# Shaping a nanobody against a FIMAH domain

We start with a 120-residue nanobody resting against the helices of a FIMAH domain-containing protein from Acrocarpospora corrugata.

Here is the target: MQTVQTVKFSLWTSTDEISALIDRFKAERKLTPAAAVKLQVRSARVMVSEDKGRERDKKKIVKKLERFVEAVNDPKIVSDAQIKATLLRDANALIVENGGTPEN

And here is the starting design: QVQLQESGGGLVQAGGSLRLSCAASGSTSDIYSYGWYRQAPGKQRELLASIRRGGRTYYADSVKDRFTISRDNAKNTVYLQINSLKPEDTAVYYCNSIVFISATTVVIYWGQGTQVTVSS

Backbone model:
């Protein structure tokens, strides 16, 4: 008899954690100060939409997260593949949470 | 410009409590959010809690049952109540603030930190 147990992975994140990650990567010199500012302003704009707290604002949240993802995918902003994967993972988790389609 | 000064750290026995303060001065009306972080020797700085202008709070899972962030807008001060302290909570505690200086630019300001040491 074979017992199969599904392992569930829970990715708990928030836009506040993404902002903290950007600061960490800047402190480690894996992002330039200019790149960190470009990412931080986009994460802060997501926070502004989250604070409105209405269901109809979820489309705005997703659009602002997609603009964050566009910046992460720009090699002039994020050149390190591990940093890119980390930021995309967290941003896409928030996109899914808000009803959007994740991007690679 | 915003300046941040932490206080309230010190030496405390395990199981004890401290209230940390982060006093903001300067252009404080432009502050969008405050955050509390800590960094132990040899470890990365980690986010513990944040509070946004509108009152929304965030807590890291590791501390959400023991730590409480609050704000006194009249004093431009943010607090972190840290309860049931453990030796692994020993670290320098920092506050920061996120400030929109334009629609397309933010600046993040950091305090100098306050040491919390928890003896067993």
């Amino acid at each position: 008899m074979q017992t199969v147990q599904t392992v569930k992975f829970s990715l708990w994140t928030s836009t506040d954690e993404i902002s903290a990650l950007i600061d960490r990567f800047k402190a480690e010199r894996k992002l330039t100060p200019a790149a960190a500012v470009k990412l931080q302003v986009r994460s802060a704009r997501v926070m502004v939409s989250e604070d409105k707290g209405r269901e109809r604002d979820k489309k705005k949240i997703v659009k602002k997260l997609e603009r964050f993802v566009e910046a992460v995918n720009d090699p002039k902003i994020v050149s390190d593949a591990q940093i890119k994967a980390t930021l995309l993972r967290d941003a896409n988790a928030l996109i899914v949470e808000n009803g959007g389609t994740p991007e690679n | 410009q915003v300046q941040l000064q932490e206080s309230g750290g010190g030496l405390v026995q395990a199981g004890g409590s401290l209230r940390l303060s982060c006093a903001a001065s300067g252009s404080t009306s432009d502050i969008y959010s405050y955050g509390w972080y800590r960094q132990a020797p040899g470890k990365q700085r980690e986010l513990l809690a944040s509070i946004r202008r509108g009152g929304r709070t965030y807590y890291a899972d590791s501390v959400k049952d023991r730590f409480t962030i609050s704000r006194d807008n009249a004093k431009n001060t943010v607090y972190l109540q840290i309860n049931s302290l453990k030796p692994e909570d020993t670290a320098v505690y920092y506050c920061n603030s996120i400030v929109f200086i334009s629609a397309t630019t933010v600046v993040i300001y950091w305090g100098q930190g306050t040491q919390v040491t928890v003896s067993s």

Numbering runs sequentially along each chain, with no antibody scheme. All the structures and outcomes we discuss are computed predictions, and none has been checked in the laboratory.

The binder's CDR2 faces an acidic surface, where Arg52 forms salt bridges with target Asp16, Glu50 and Asp51. Its CDR1 lays Tyr32 over target Met47 and Val48, while CDR3 covers target Gln40, Val41, Ala44 and Val48 with hydrophobic side chains. The framework joins in too, with binder Leu47 against target Ala20 and binder Arg45 paired with target Asp23.

Each variant makes its swaps in the best binder so far, which we call the parent.

## 1. Arg56→Glu/Phe100→Leu

Arg56 hydrogen-bonds to the backbone of target Glu50, and Phe100 rests on target Ala44 and Val48. This variant is one to drop: it is predicted to bind far worse. No reliable binding pose emerges. Glutamate may be repelled by the acidic surface, and leucine may cover less of the helix, but we cannot separate the two.

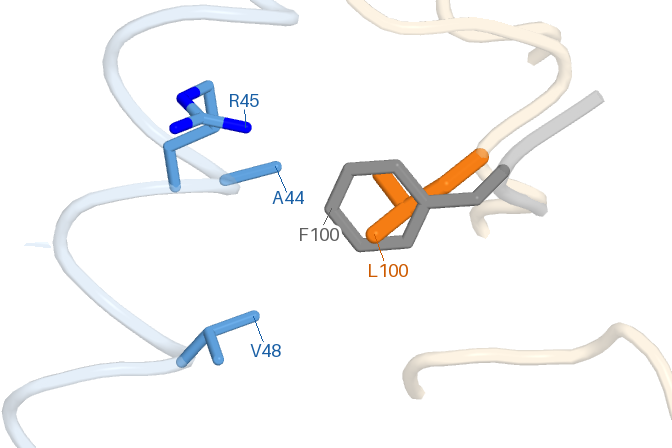
Phe100→Leu is overlaid on the parent's pose, old side chain gray and new orange, with target Ala44, Arg45 and Val48 in blue. Only one of the repeated predictions is pictured each time, with dashes for its possible hydrogen bonds; the text counts only contacts that most of the models share.

## 2. Tyr58→Asn

Tyr58 lies across target Ser14, Asp16 and Glu17, hydrogen-bonding to the last. Swapped into the parent, asparagine impairs predicted binding. It touches target Trp12 and Asp16 and hydrogen-bonds to Ser14, but loses Glu17. The small amide probably cannot replace the ring's breadth and reach.

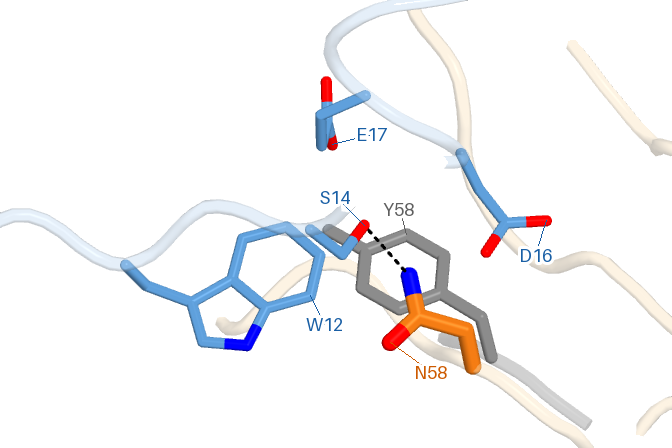
Tyr58→Asn is shown with target Trp12, Ser14, Asp16 and Glu17.

## 3. Tyr58→Trp/Val106→Pro

Tyr58 supplies that hydrogen bond to target Glu17, while Val106 sits against target Gln40 and Val41. Together, the swaps greatly weaken modelled binding, leaving the pose uncertain. Either could be responsible: tryptophan lacks tyrosine's hydroxyl, and proline may distort the CDR3 backbone.

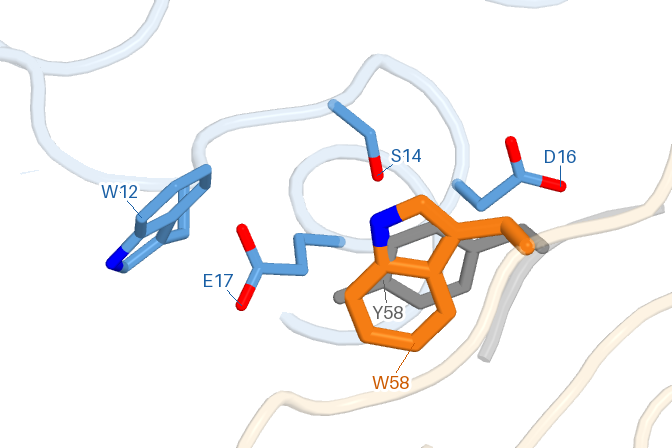
Tyr58→Trp is shown with target Trp12, Ser14, Asp16 and Glu17.

## 4. Ser33→Ile/Ser50→Thr

Ser33 has no consistent contact with the target, and Ser50 hydrogen-bonds to target Asp16. Versus the parent, this variant is expected to be the stronger binder, so both swaps carry forward.

Ile33 reaches target Met47, and Thr50 keeps the hydrogen bond while adding packing against target Asp16. Binder Tyr37, Ile98 and Trp110 lose contacts, but the new packing plausibly outweighs that. We cannot credit either swap alone.

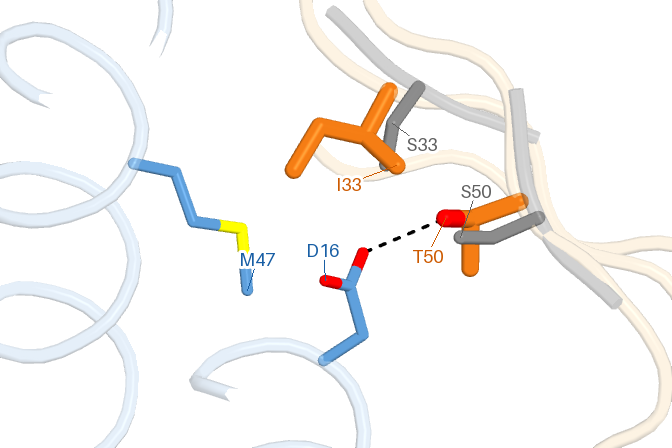
Ser33→Ile/Ser50→Thr is shown with target Asp16 and Met47.

## 5. Tyr32→Arg/Arg56→Asn

Tyr32 covers target Met47, Val48 and Asp51, and Arg56 hydrogen-bonds to the backbone of target Glu50. Compared with the parent, this pair is predicted to reduce affinity sharply. There is no dependable pose to inspect. Perhaps a charge sits poorly on the nonpolar patch, or asparagine is too short to stand in for Arg56.

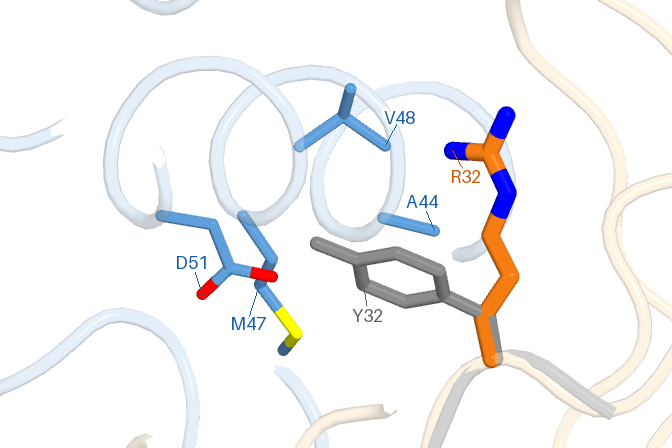
Tyr32→Arg is overlaid on the parent's pose beside target Ala44, Met47, Val48 and Asp51.

## 6. Thr104→Asp

Thr104, in CDR3, only grazes target Val41. The variant's complex is computed to be tighter than the parent's, and we keep the swap. Aspartate also just grazes that valine, so the contacts here do not explain the gain.

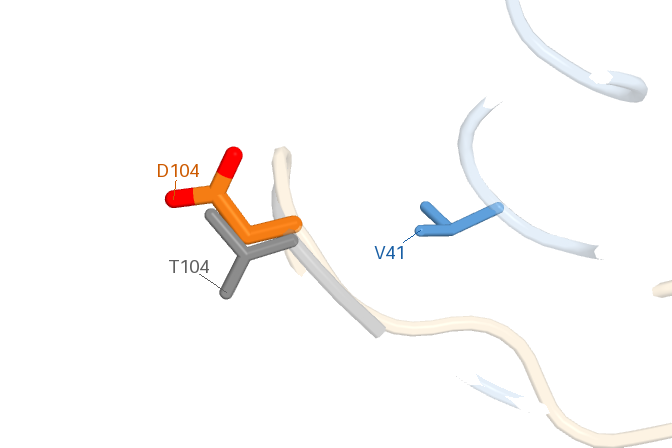
Thr104→Asp is shown with target Val41.

## 7. Arg52→Lys/Gly54→Thr

In this parent, Arg52 forms salt bridges with target Asp16 and Glu50 and hydrogen-bonds to the backbone of target Met47. The backbone of Gly54 bonds to target Asp51. We drop this variant, whose predicted binding is far worse and whose pose is unresolved. Lysine keeps the charge but may miss arginine's ability to engage several partners at once, and threonine may strain the loop.

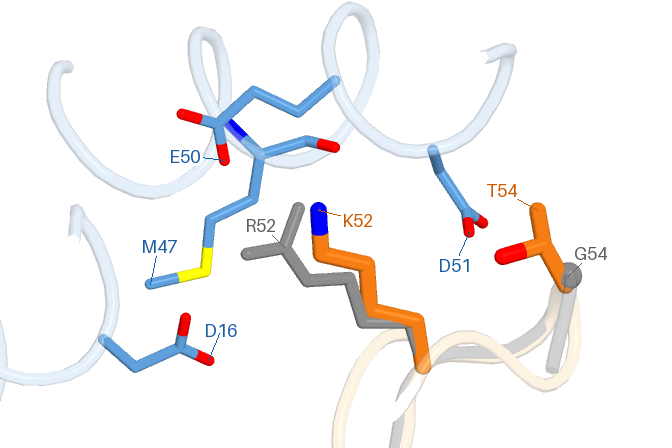
Arg52→Lys/Gly54→Thr is overlaid on the parent's pose beside target Asp16, Met47, Glu50 and Asp51.

## 8. Gly54→Pro/Gly55→Val

Both CDR2 glycines lie near target Asp51, the first bonding through its backbone and the second just brushing it. Put into the parent, these swaps severely impair modelled binding.

Neither new residue holds a contact with the target. Binder Arg52 and Arg56 gain salt bridges to target Asp51, but Arg52 loses its bond to the target's Met47 backbone. Proline has no backbone NH to donate, and both swaps restrict the loop, which probably changes shape.

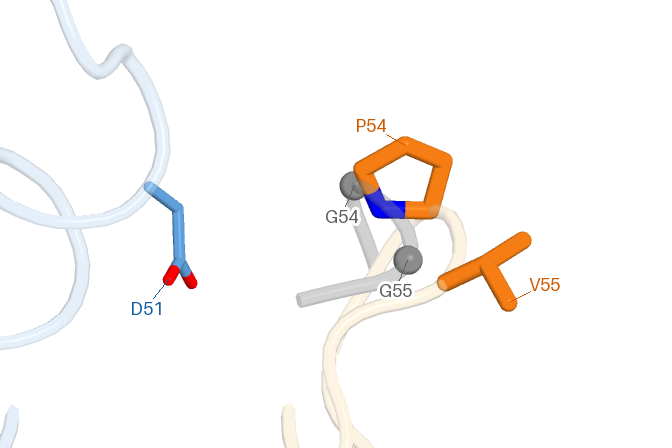
Gly54→Pro/Gly55→Val is shown with target Asp51.

## 9. Arg53→Asn/Tyr58→Arg

Arg53 makes only glancing contact with target Asp51, while Tyr58 spans target Ser14, Asp16 and Glu17. The pair greatly weakens predicted binding, and no trustworthy pose results. Given variant 2, losing the tyrosine is a plausible cause, though removing a positive charge near target Asp51 could also matter.

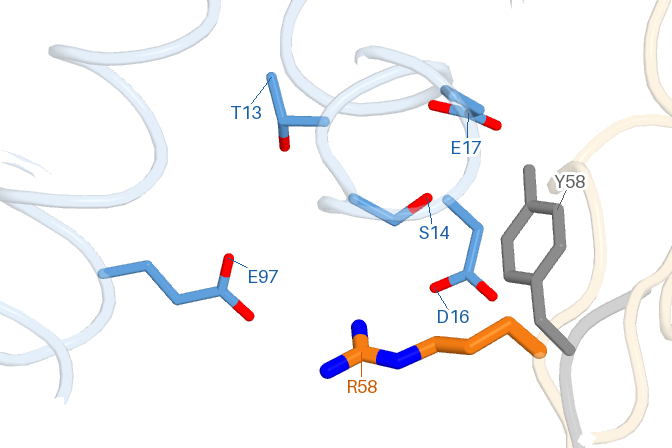
Tyr58→Arg is shown with target residues including Ser14, Asp16 and Glu17.

## 10. Arg52→Ser

Arg52, which links target Asp16, Met47, Glu50 and Asp51, now changes alone. Versus the parent, the variant is expected to be much the weaker binder. It cannot be placed on the target with confidence. Serine, short and neutral, presumably can neither span those residues nor balance the acids' charge.

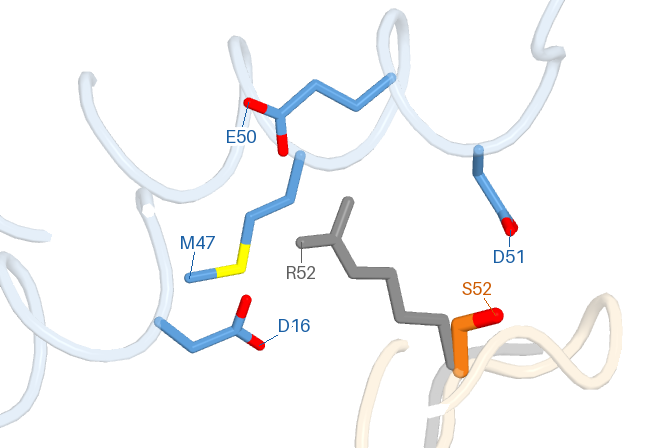
Arg52→Ser is overlaid on the parent's pose beside target Asp16, Met47, Glu50 and Asp51.

## 11. Ile108→Asn

Ile108, in CDR3, leans on target Gln40. Compared with the parent, this swap is predicted to reduce affinity. Asparagine only skims target Asp23 and Gln40, and CDR2's contacts with target Asp51 rearrange. The likely cost is lost nonpolar packing, which even a polar residue like glutamine can offer through its carbon stem.

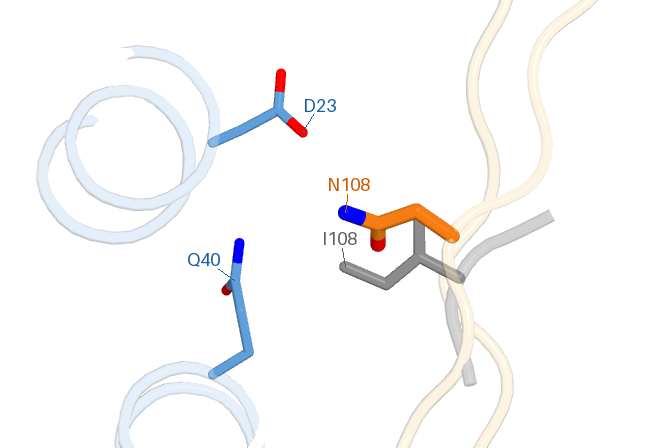
Ile108→Asn is shown with target Asp23 and Gln40.

## 12. Ile108→Trp

The same isoleucine on target Gln40 now becomes a large aromatic. The modelled complex is far less tight than the parent's. Tryptophan reaches target Ser19 as well as Gln40, but binder Phe100 loses target Val41, and Gly54 loses its bond to target Asp51. The bulk may push the rest of the interface out of position.

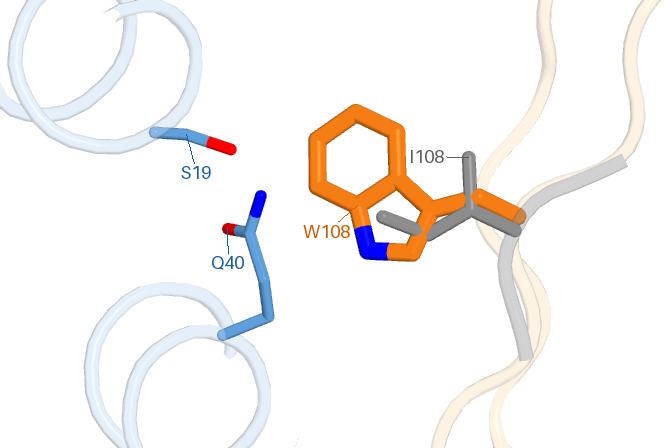
Ile108→Trp is shown with target Ser19 and Gln40.

## 13. Tyr32→Val

Tyr32 lies over target Met47, Val48 and Asp51, hydrogen-bonding to Asp51 and the Met47 backbone. This variant is a keeper: it is predicted to bind better and becomes the parent.

Valine gives up those hydrogen bonds and nestles against target Ala44 and Met47. Among other shifts, binder Tyr37 and Trp110 regain their packing and Arg52 pairs with target Asp51, though Gly54 loses its bond there. A compact hydrophobe may let the whole binder settle better.

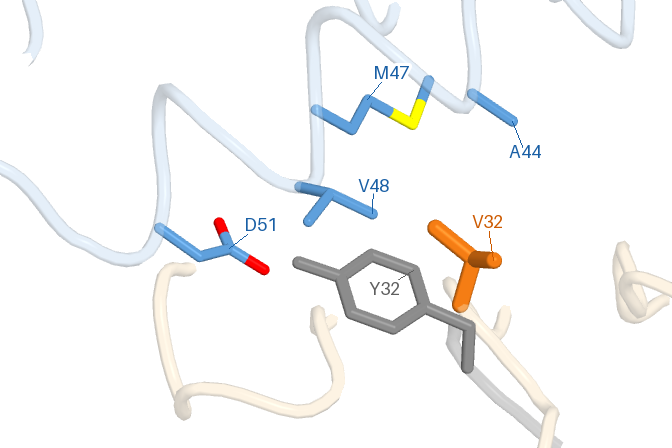
Tyr32→Val is shown with target Ala44, Met47, Val48 and Asp51.

## 14. Gly54→Ser

Gly54 now scarcely meets target Asp51. Swapped into the parent, serine leaves predicted binding about the same, so glycine stays. Serine does touch and hydrogen-bond to that aspartate, but the bond may simply replace one with water.

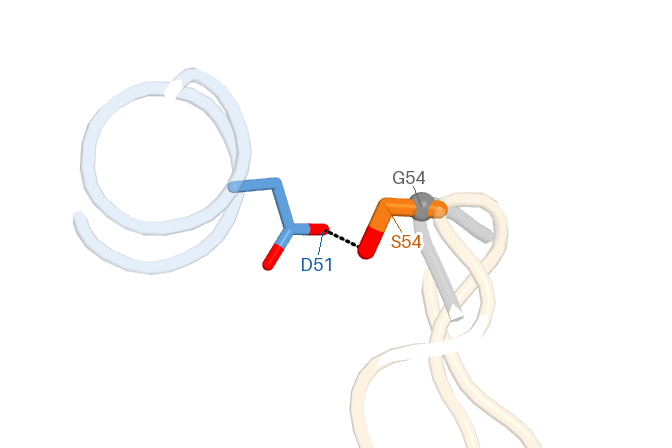
Gly54→Ser is shown with target Asp51.

## 15. Ile98→Lys

Ile98, in CDR3, lightly touches target Ser19, Gln40 and Ala44. The swap weakens computed binding. Lysine hydrogen-bonds to target Ser19, rests on Gln40 and forms a salt bridge with Asp23. However, binder Arg45 loses its own bridge to that aspartate, so lysine seems to displace an existing partner, perhaps at the added cost of shedding water.

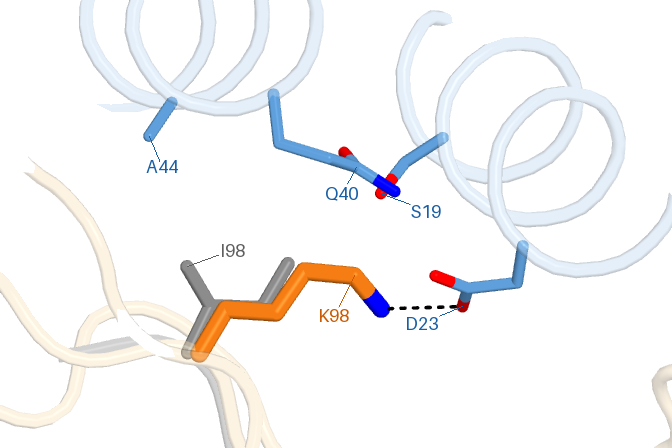
Ile98→Lys is shown with target Ser19, Asp23, Gln40 and Ala44.

## 16. Gly54→Ser/Ala103→Glu

Gly54 brushes target Asp51, and Ala103, in CDR3, hydrogen-bonds through its backbone to target Arg45. The complex is predicted to be about as tight as the parent's, and neither swap is kept. Serine again bonds to target Asp51. Glutamate retains the backbone bond, and its side chain apparently adds little.

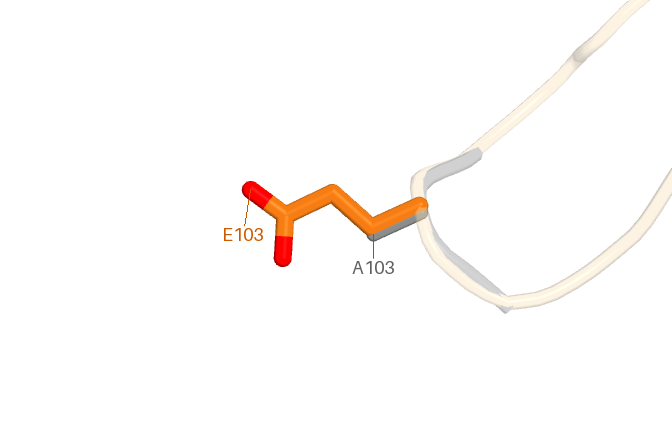
Ala103→Glu is shown with no target residue close enough to draw.

## 17. Ile98→Lys/Ala103→Glu

Ile98 sits loosely by target Ser19, Gln40 and Ala44, and Ala103 has its backbone bond to target Arg45. This variant is dropped, with worse predicted binding. Glu103 preserves that bond, while Lys98 again takes target Asp23 from binder Arg45. Binder Tyr37 and Asn96 add hydrogen bonds to the same aspartate, apparently without compensating. Variants 15 and 16 point to lysine as the likely cause.

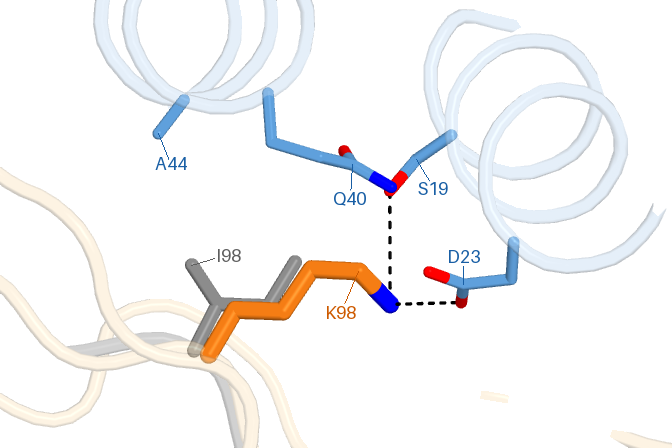
Ile98→Lys is shown with target Ser19, Asp23, Gln40 and Ala44.

## 18. Tyr58→Thr

Tyr58 still covers target Ser14, Asp16 and Glu17. In the parent, a swap to threonine impairs predicted binding. Threonine touches and hydrogen-bonds to target Asp16 but gives up Ser14 and Glu17. As with asparagine, a short polar side chain seems unable to span this site.

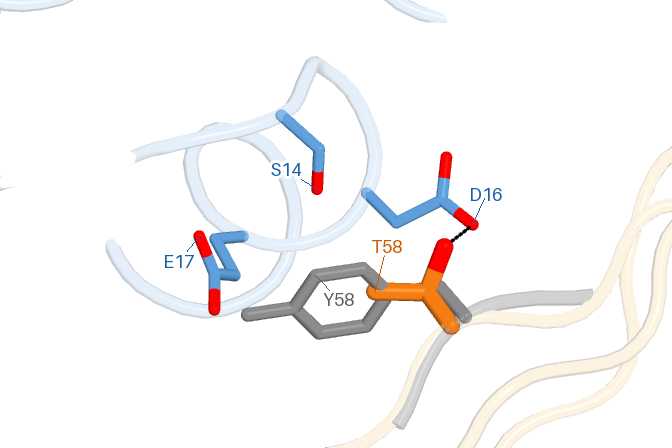
Tyr58→Thr is shown with target Ser14, Asp16 and Glu17.

## What this target wants

The best design overall is variant 13, carrying Tyr32→Val/Ser33→Ile/Ser50→Thr/Thr104→Asp. It is predicted to bind far better than the start, with a confidently modelled interface.

Here is its sequence: QVQLQESGGGLVQAGGSLRLSCAASGSTSDIVIYGWYRQAPGKQRELLATIRRGGRTYYADSVKDRFTISRDNAKNTVYLQINSLKPEDTAVYYCNSIVFISADTVVIYWGQGTQVTVSS

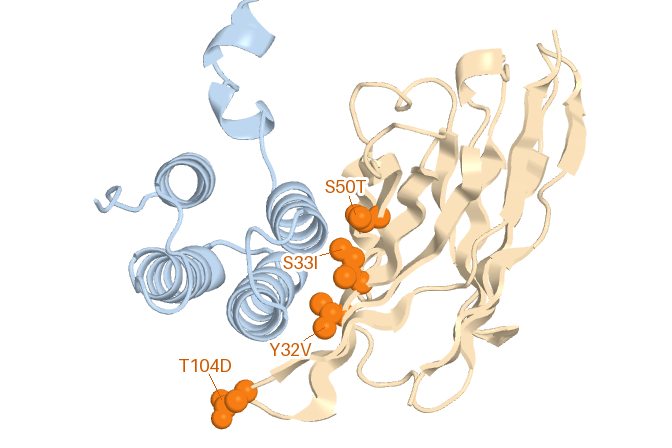
The final complex shows the target in pale blue and the binder in pale orange, with side chains changed from the start as orange spheres.

On the acidic surface, the predictions favor arginine at binder position 52, bridging target Asp16, Glu50 and Asp51, and tyrosine at 58, reaching target Glu17. Around target Met47 they favor aliphatic side chains: valine at binder position 32, and isoleucine at 33, whose benefit we see only together with Thr50.

In CDR3, the favored design keeps hydrophobic Phe100, Val106 and Ile108 along the target helix from Gln40 to Val48, although only Ile108 is varied alone. Binder Asp104 forms a salt bridge with target Arg45 in the final model, a possible reason aspartate suits that position. In the framework, binder Arg45 keeps its pairing with target Asp23.

The predictions argue against short polar residues at binder positions 52 and 58, asparagine or tryptophan at 108, stiffening the glycine pair at 54 and 55, and a competing lysine at 98. They favor side chains that fit while leaving the rest of the interface well seated, and an extra hydrogen bond or salt bridge alone does not ensure a gain.